Designing a minibinder against a Streptomyces DUF5753 domain-containing protein

The binder covers a mostly helical surface of this Streptomyces DUF5753 domain-containing protein, taking in exposed aromatic and aliphatic side chains, the edge of a strand and a cluster of arginines. All structures and outcomes here are computed, and none has been measured.

Target: MKADELLDAGGLLKEVIPEVEEAMTKARTRHPEWYRGYALLEAEALELHHNCIHAMHGLLQPEDHAHAVFAKRRPFLSEETIEKRVADRLSRQQVFERWPSPAVSYVLEEVVLDRPIGGSRVHAEQLRRLLRVGSMRNVEIQVMPTRLEEHPNLDSAFNLLTPKGHAQVAYTEAQGYPG

Starting binder, 94 residues: SLKSFLKIVKVLIKELEKLIDDMDDMSDSEVKKKADIIVRKYHSLQPSVMKYLGDDDAEEMSPAVIPNPYNKKLLKKVLKYMKSMAKWLEGLLQ

Backbone model:
């Protein structure tokens, strides 16, 4: 439902009922125990493959970036919830130090690198972490240019970054993001 | 819908319980084949629930994760979290 179209009716209904119900629903529906089932599978993985279209993946986020992401969340999260979510996200990053090490790959859209989430200082920290993680033997990070319309020759440059399992990554992206 | 998610996770719970009960009498290949099906469905169910509820973590959880070889200890942990999800969904529907 398009919220902007509904709001033409006036502010009174908007101010009183939906805001309170939504906040209460979100407080009741976020249950960390079952959410950790995904983190369990991630921690036990032999291979991790991600295509980052709109946002930096959580395993790649330093603390201040993750905080900025959750601070912008709608509906708003309490500070206590933000701190818990950040801590959980940082804890998952131990997968990079696990023995035996998983094979990890990322395909990042260029726009993911260009957004200064949390401001320029936090963004610089994010880029430094990408360089650090990308230097690991078990990690491969590739950047996909987003302005192919303006630069046809960029397709040639992208092909030089031929990732292992390139067809599998593209197929997984299509299946991993239904509707 | 939340009812649809609950129905799916209850089916997965039953399937995983049966696999755990049967796996000592199965080859490693048979266990892997059945576990992969159940785990992949569970893996995709979690972000679907989160996306339905408007949680941004759903986008992060969509990528492919290929778990280590399955053992009974791991599958019992997965079962525990599946049951936790079912209870949570039941609470939302009441």
């Amino acid at each position: 439902m398009k919220a902007d179209e509904l709001l033409d009716a006036g502010g009174l209904l908007k101010e009183v009922i939906p805001e309170v119900e939504e906040a209460m629903t979100k407080a009741r529906t976020r249950h960390p125990e079952w959410y950790r089932g995904y983190a369990l599978l991630e921690a036990e993985a032999l291979e991790l493959h991600h295509n980052c279209i709109h946002a930096m993946h959580g395993l790649l986020q330093p603390e201040d970036h993750a905080h900025a992401v959750f601070a912008k969340r709608r509906p708003f999260l309490s500070e206590e919830t933000i701190e818990k979510r950040v801590a959980d996200r940082l804890s998952r990053q131990q997968v990079f130090e696990r023995w035996p090490s998983p094979a990890v790959s990322y395909v990042l859209e260029e726009v993911v690198l260009d957004r200064p989430i949390g401001g320029s200082r936090v963004h610089a920290e994010q880029l430094r972490r990408l360089l650090r993680v990308g230097s690991m033997r078990n990690v491969e990070i590739q950047v996909m240019p987003t302005r192919l319309e303006e630069h046809p020759n960029l397709d040639s440059a992208f092909n030089l970054l031929t990732p292992k399992g390139h067809a599998q990554v593209a197929y997984t992206e299509a299946q991993g993001y239904p509707g | 819908s939340l009812k649809s998610f609950l129905k799916i996770v209850k089916v997965l719970i039953k399937e995983l319980e049966k696999l755990i009960d049967d796996m000592d009498d199965m080859s490693d290949s048979e266990v892997k084949k059945k576990a992969d099906i159940i785990v992949r469905k569970y893996h995709s169910l979690q972000p679907s629930v989160m996306k339905y509820l408007g949680d941004d973590d759903a986008e992060e959880m969509s990528p492919a994760v290929i778990p280590n070889p399955y053992n009974k200890k791991l599958l019992k942990k997965v079962l525990k979290y599946m049951k936790s999800m079912a209870k949570w969904l039941e609470g939302l529907l009441q």

Each mutant is made from the current lead and compared with it, beginning with the starting binder. Substitutions are always in the binder.

1. S62D+Y81D is predicted to bind more weakly. In the lead, Tyr81 on helix 4 lies across target Glu33, Arg36, Gly37 and Leu40, while loop residue Ser62 only grazes target Tyr38. The mutant cannot be placed reliably. Aspartate probably cannot replace the ring's broad cover, though the two substitutions are not separated.

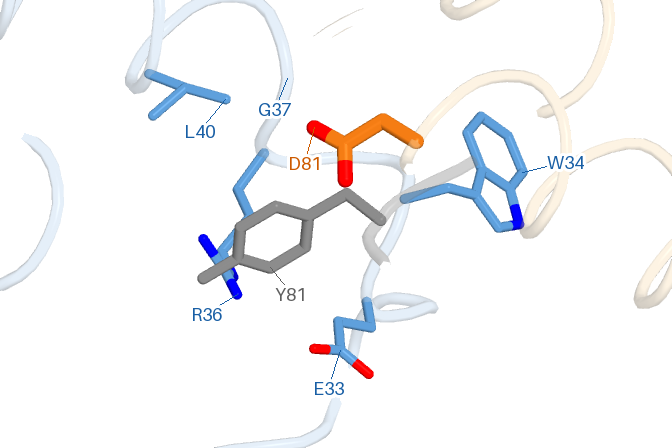
Y81D beside target Glu33, Arg36, Gly37 and Leu40, with the old side chain gray, the new one orange and target residues blue. Each close-up shows one of several predicted models, with close polar atoms joined by dashes; the text goes by what most predictions agree on, which may be fewer bonds.

2. P69K+W88Y comes out about level by the score and is not kept. Binder position 69 makes no lasting contact either way, and tyrosine at 88 rests on target Trp34 as tryptophan did. A smaller aromatic ring seems adequate there.

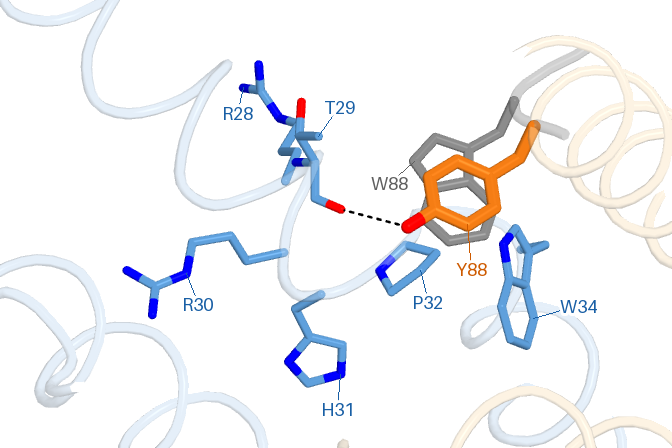
W88Y near target His31, Pro32 and Trp34.

3. Q46V+W88Y is inferior by the score. The lead's Gln46, on helix 2, touches target Trp34 and Tyr38 and hydrogen-bonds to the latter's backbone. The mutant has no dependable pose. Since W88Y was just tolerated, suspicion falls on valine, which is shorter and lacks the bonding amide.

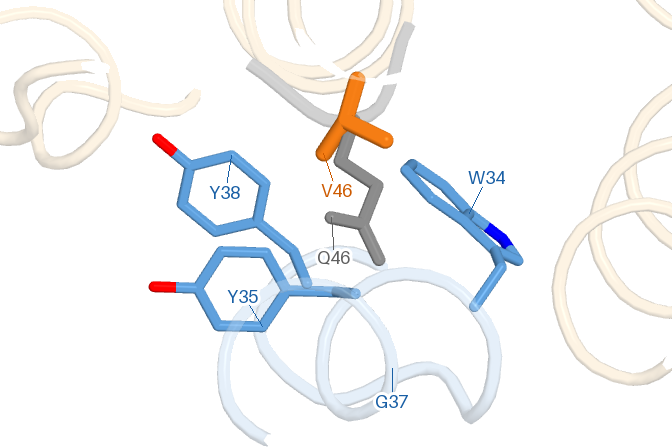
Q46V with target Trp34, Tyr35 and Tyr38.

4. For P67I+S84Y, predicted binding is far weaker. Binder Pro67 had brushed target Glu44, Ala45 and Leu46, and binder Ser84 had sat against target Trp34. Tyrosine may crowd that tryptophan, or losing proline may loosen the loop, but the mutant's placement is too uncertain to tell.

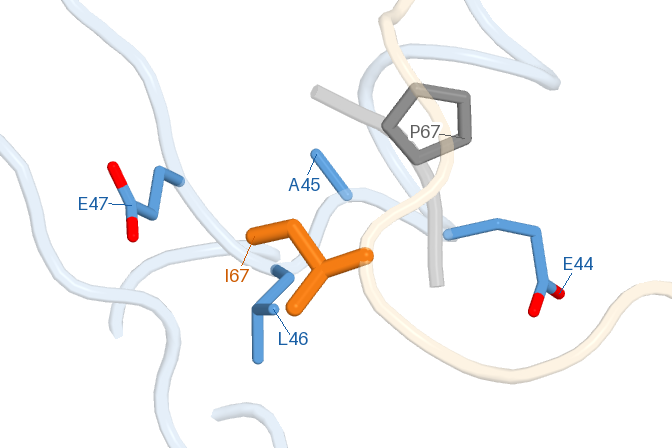
P67I, laid onto the earlier design's pose, by target Glu44, Ala45 and Leu46.

5. L53Q+E59Y is far inferior by the score and yields no trustworthy complex. Binder Leu53 had no persistent partner, and binder Glu59 only skimmed target His54 and Ala55, so the contacts do not explain the drop.

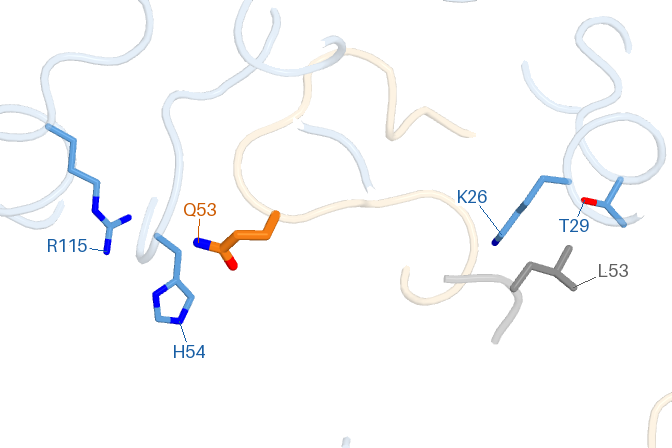
L53Q, superposed on the earlier design's pose, with target Lys26 and Thr29.

6. E60N+N68K is expected to bind more weakly. The lead's Glu60, on helix 3, forms salt bridges with target Arg89 and Arg92, and its Asn68 bonds to the backbone of target Glu44 and Leu46. No reliable pose emerges for the mutant. Removing the negative charge or the asparagine's hydrogen bonds could each be responsible.

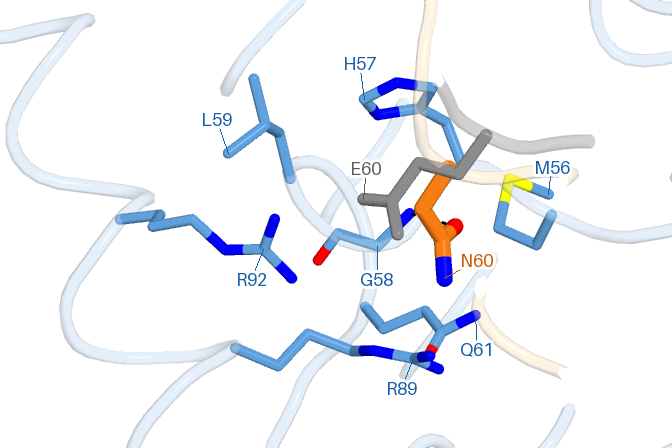
E60N among target His57, Gly58, Arg89 and Arg92.

7. By the score, V65I+W88I is inferior. Binder Val65 had leaned on target Leu48, and binder Trp88 on target Trp34; the new contacts are uncertain. A branched isoleucine plausibly fits against that tryptophan less well than a flat ring, although extra bulk at 65 may also matter.

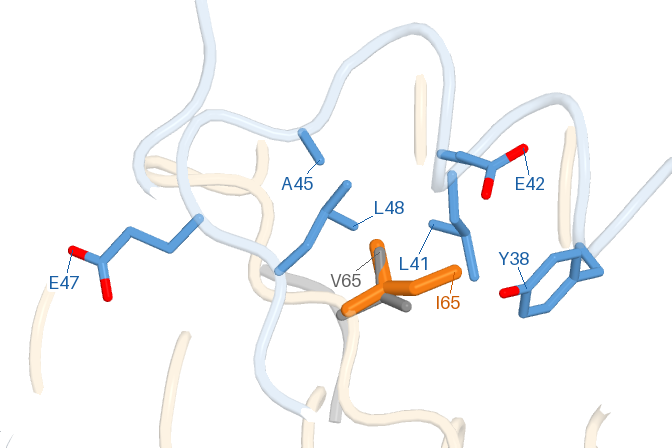
V65I near target Tyr38, Leu41 and Leu48.

8. H43L+W88Y is predicted to bind more tightly and becomes the current lead. On helix 2, binder Leu43 keeps histidine's contact with target Tyr38 and adds target Leu41. Binder Tyr88 now meets target Pro32 as well as Trp34, while binder Asn68 lets go of target Glu44. W88Y brought no gain in earlier pairings, so leucine's fit to a nonpolar patch is the likelier cause, though it is not tested alone.

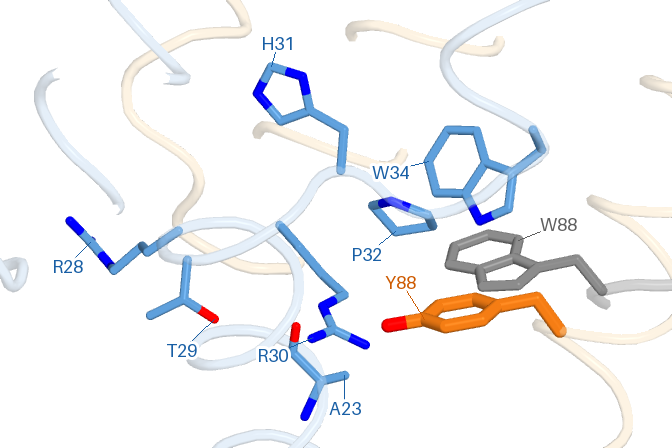
W88Y with target Ala23, Pro32 and Trp34.

9. P47R+I66K is superior by the score, and both substitutions are carried forward. In the loop, binder Lys66 retains isoleucine's backbone hydrogen bond to target Leu46, adds one to target Glu47 and lies against that glutamate. A positive side chain should suit this acidic neighbour, although no salt bridge appears. Binder position 47 has no steady contact before or after, but removing proline may stabilize helix 2.

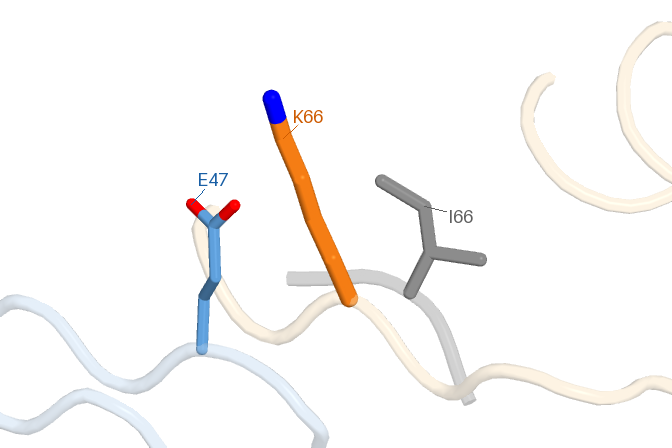
I66K next to target Glu47.

10. With L43Q+Y88F, modelled binding is much weaker. Binder Gln43 keeps target Leu41 but loses Tyr38, and the ring at binder position 88 stays on target Trp34 while trading Pro32 for Ala27. A polar amide probably suits the leucine's nonpolar site poorly, and the missing tyrosine hydroxyl may contribute.

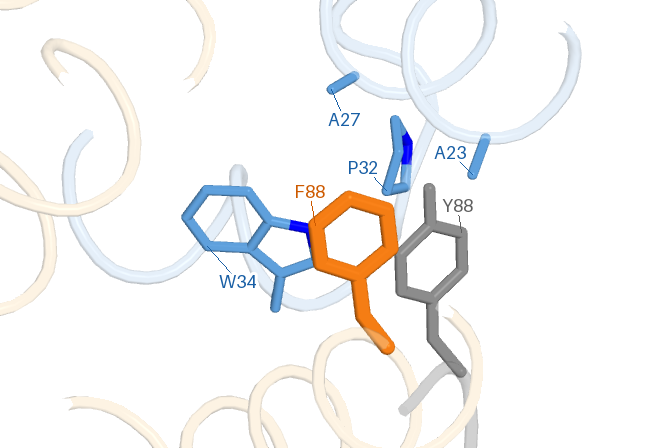
Y88F beside target Ala27, Pro32 and Trp34.

11. Y81E+L92A is inferior to the current lead by the score. Binder Glu81 still touches target Arg36, Gly37 and Leu40 and gains a salt bridge to the arginine, but loses target Glu33. Shortening binder Leu92 removes only glancing contacts with target Glu19 and Ala23. As with aspartate earlier, an acid seems a poor exchange for the ring, perhaps partly because target Glu33 repels it.

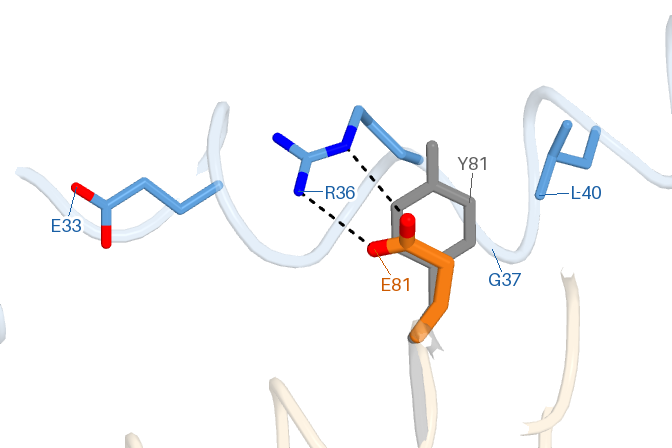
Y81E with target Glu33, Arg36, Gly37 and Leu40, the old binder laid onto the new pose.

12. Weaker binding is predicted for M61W+K80Y. Binder Trp61 reaches target Tyr35 in addition to Tyr38, which methionine already touched. At binder position 80, a salt bridge to target Glu33 gives way to a hydrogen bond and packing. The lost charge pair may be the cost, or tryptophan may displace helix 2, where binder Gln46 and Leu53 each lose a contact.

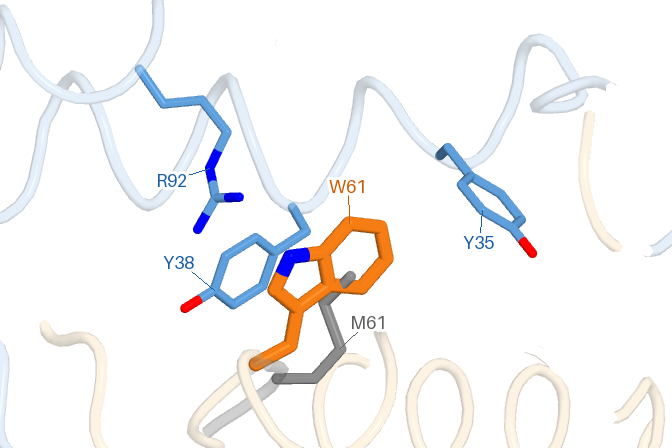
M61W with target Tyr35, Tyr38 and Arg92.

13. A64S+P69K is superior by the score and takes over as the current lead. Binder Ser64 gives up alanine's contact with target His49, and binder Lys69, like the proline before it, has no regular partner. The contacts leave this gain unexplained; a change in the loop's conformational preferences is one possibility.

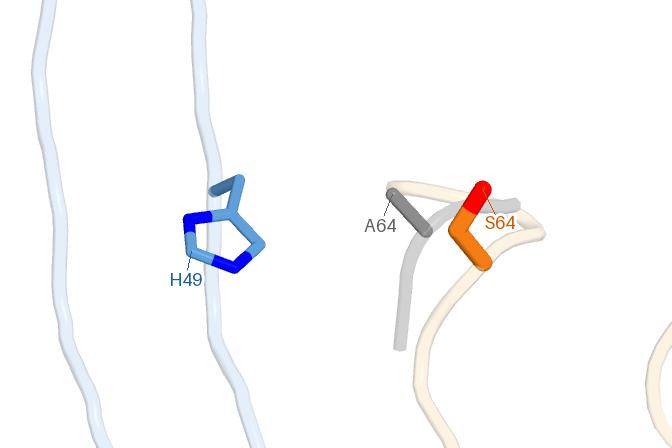
A64S and target His49.

14. S84T+M85E is predicted to bind far more weakly. Binder Thr84 presses on target Glu33, which serine only brushed, and binder Glu85 takes methionine's place against target Trp34. A carboxylate there is probably costly to strip of water, especially near the target's glutamate. Threonine, a poor helix former, may add to the penalty.

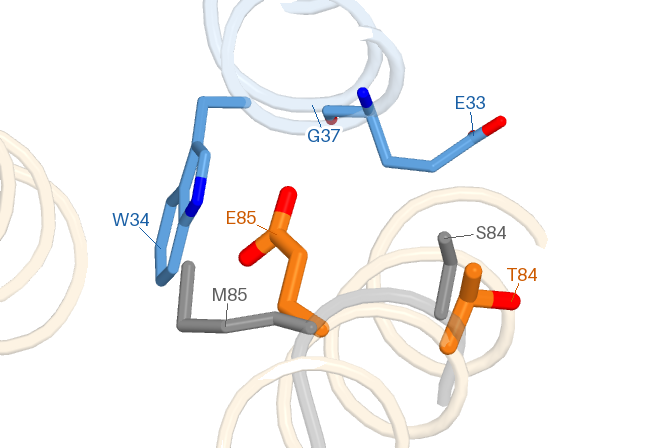
M85E and S84T by target Glu33, Trp34 and Gly37.

15. D56E+Y88H leaves predicted binding essentially unchanged, so the lead stays. Binder Glu56 adds a salt bridge to target Arg73, which aspartate simply touched. Binder His88 preserves the packing on target Pro32 and Trp34 and hydrogen-bonds to the latter. These new polar bonds may do little more than replace bonds to water.

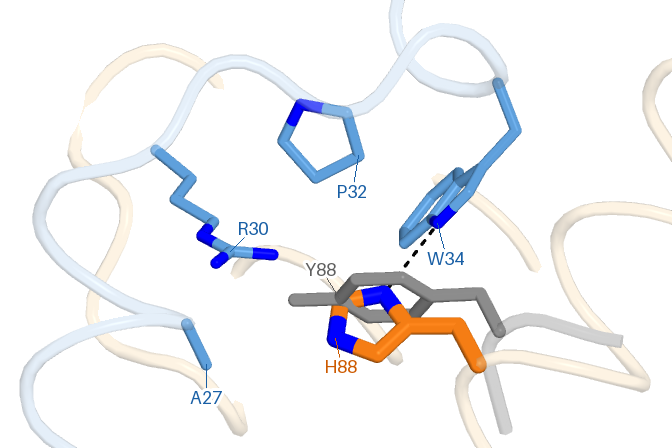
Y88H near target Pro32 and Trp34.

16. By the score, M50S+G54K is far inferior. Binder Met50 had nestled against target Trp34 and Tyr35, which serine hardly reaches. Binder Lys54 grazes target Arg28 as glycine did, but binder Asp55 and Asp57 lose their salt bridges to target Arg73. Both lost nonpolar packing and a turn reshaped without its glycine are plausible causes.

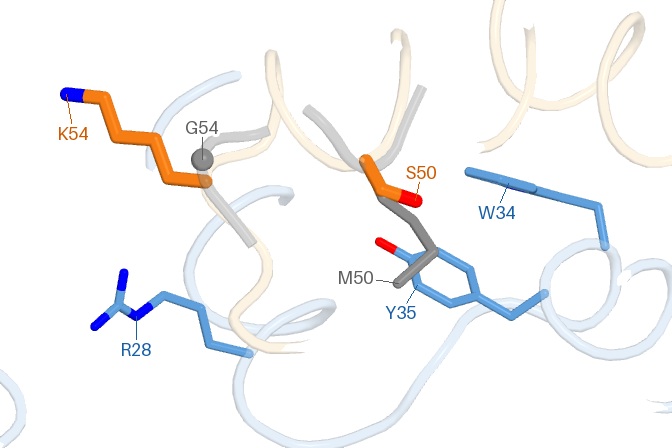
M50S and G54K with target Arg28, Trp34 and Tyr35.

17. L53F+M61W is expected to bind much more weakly. Binder position 53 exchanges a backbone hydrogen bond to target Arg28 for packing on target Ala27, and binder Trp61 again spans target Tyr35 and Tyr38. Meanwhile binder Met50 leaves target Trp34. Both mutants carrying M61W lose the bond from binder Gln46 to target Tyr38, which suggests that the larger ring disturbs its neighbours.

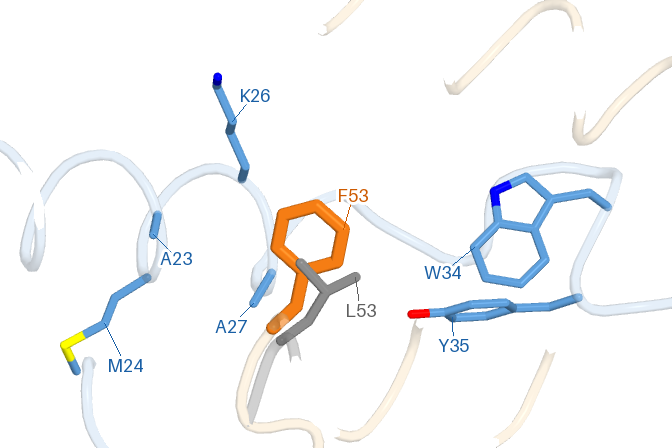
L53F among target Ala27, Trp34 and Tyr35.

The best design is mutant 13, which carries H43L+P47R+A64S+I66K+P69K+W88Y relative to the start. It is far superior to the starting binder by the score, and its interface is predicted with confidence.

Final binder: SLKSFLKIVKVLIKELEKLIDDMDDMSDSEVKKKADIIVRKYLSLQRSVMKYLGDDDAEEMSPSVKPNKYNKKLLKKVLKYMKSMAKYLEGLLQ

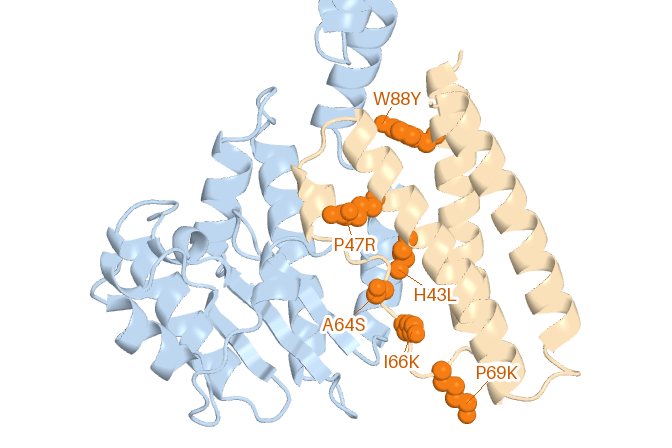
The whole final complex, with the target pale blue, the binder pale orange and side chains that differ from the start as orange spheres.

The predictions favor close, largely nonpolar cover of the target helix bearing Trp34, Tyr35, Tyr38, Leu40 and Leu41. On the binder, that means leucine at 43, flexible methionines at 50, 61 and 85, and a broad tyrosine at 81, with Gln46 bonding to the target's backbone. Position 88 appears to want a ring, with tyrosine, tryptophan and histidine all tolerated. Binder Asp55, Asp57 and Glu60 supply negative charge to the target's Arg73, Arg85, Arg89 and Arg92, while binder Lys66 pairs backbone to backbone with target Leu46.

Because substitutions came in pairs, these individual preferences remain inferences. The predictions argue against acids at binder positions 81 and 85, shorter side chains at 46 and 50, loss of charge at 60, and added bulk at 61 or 84. They favor preserving the existing nonpolar fit over trading it for an extra salt bridge or a larger ring.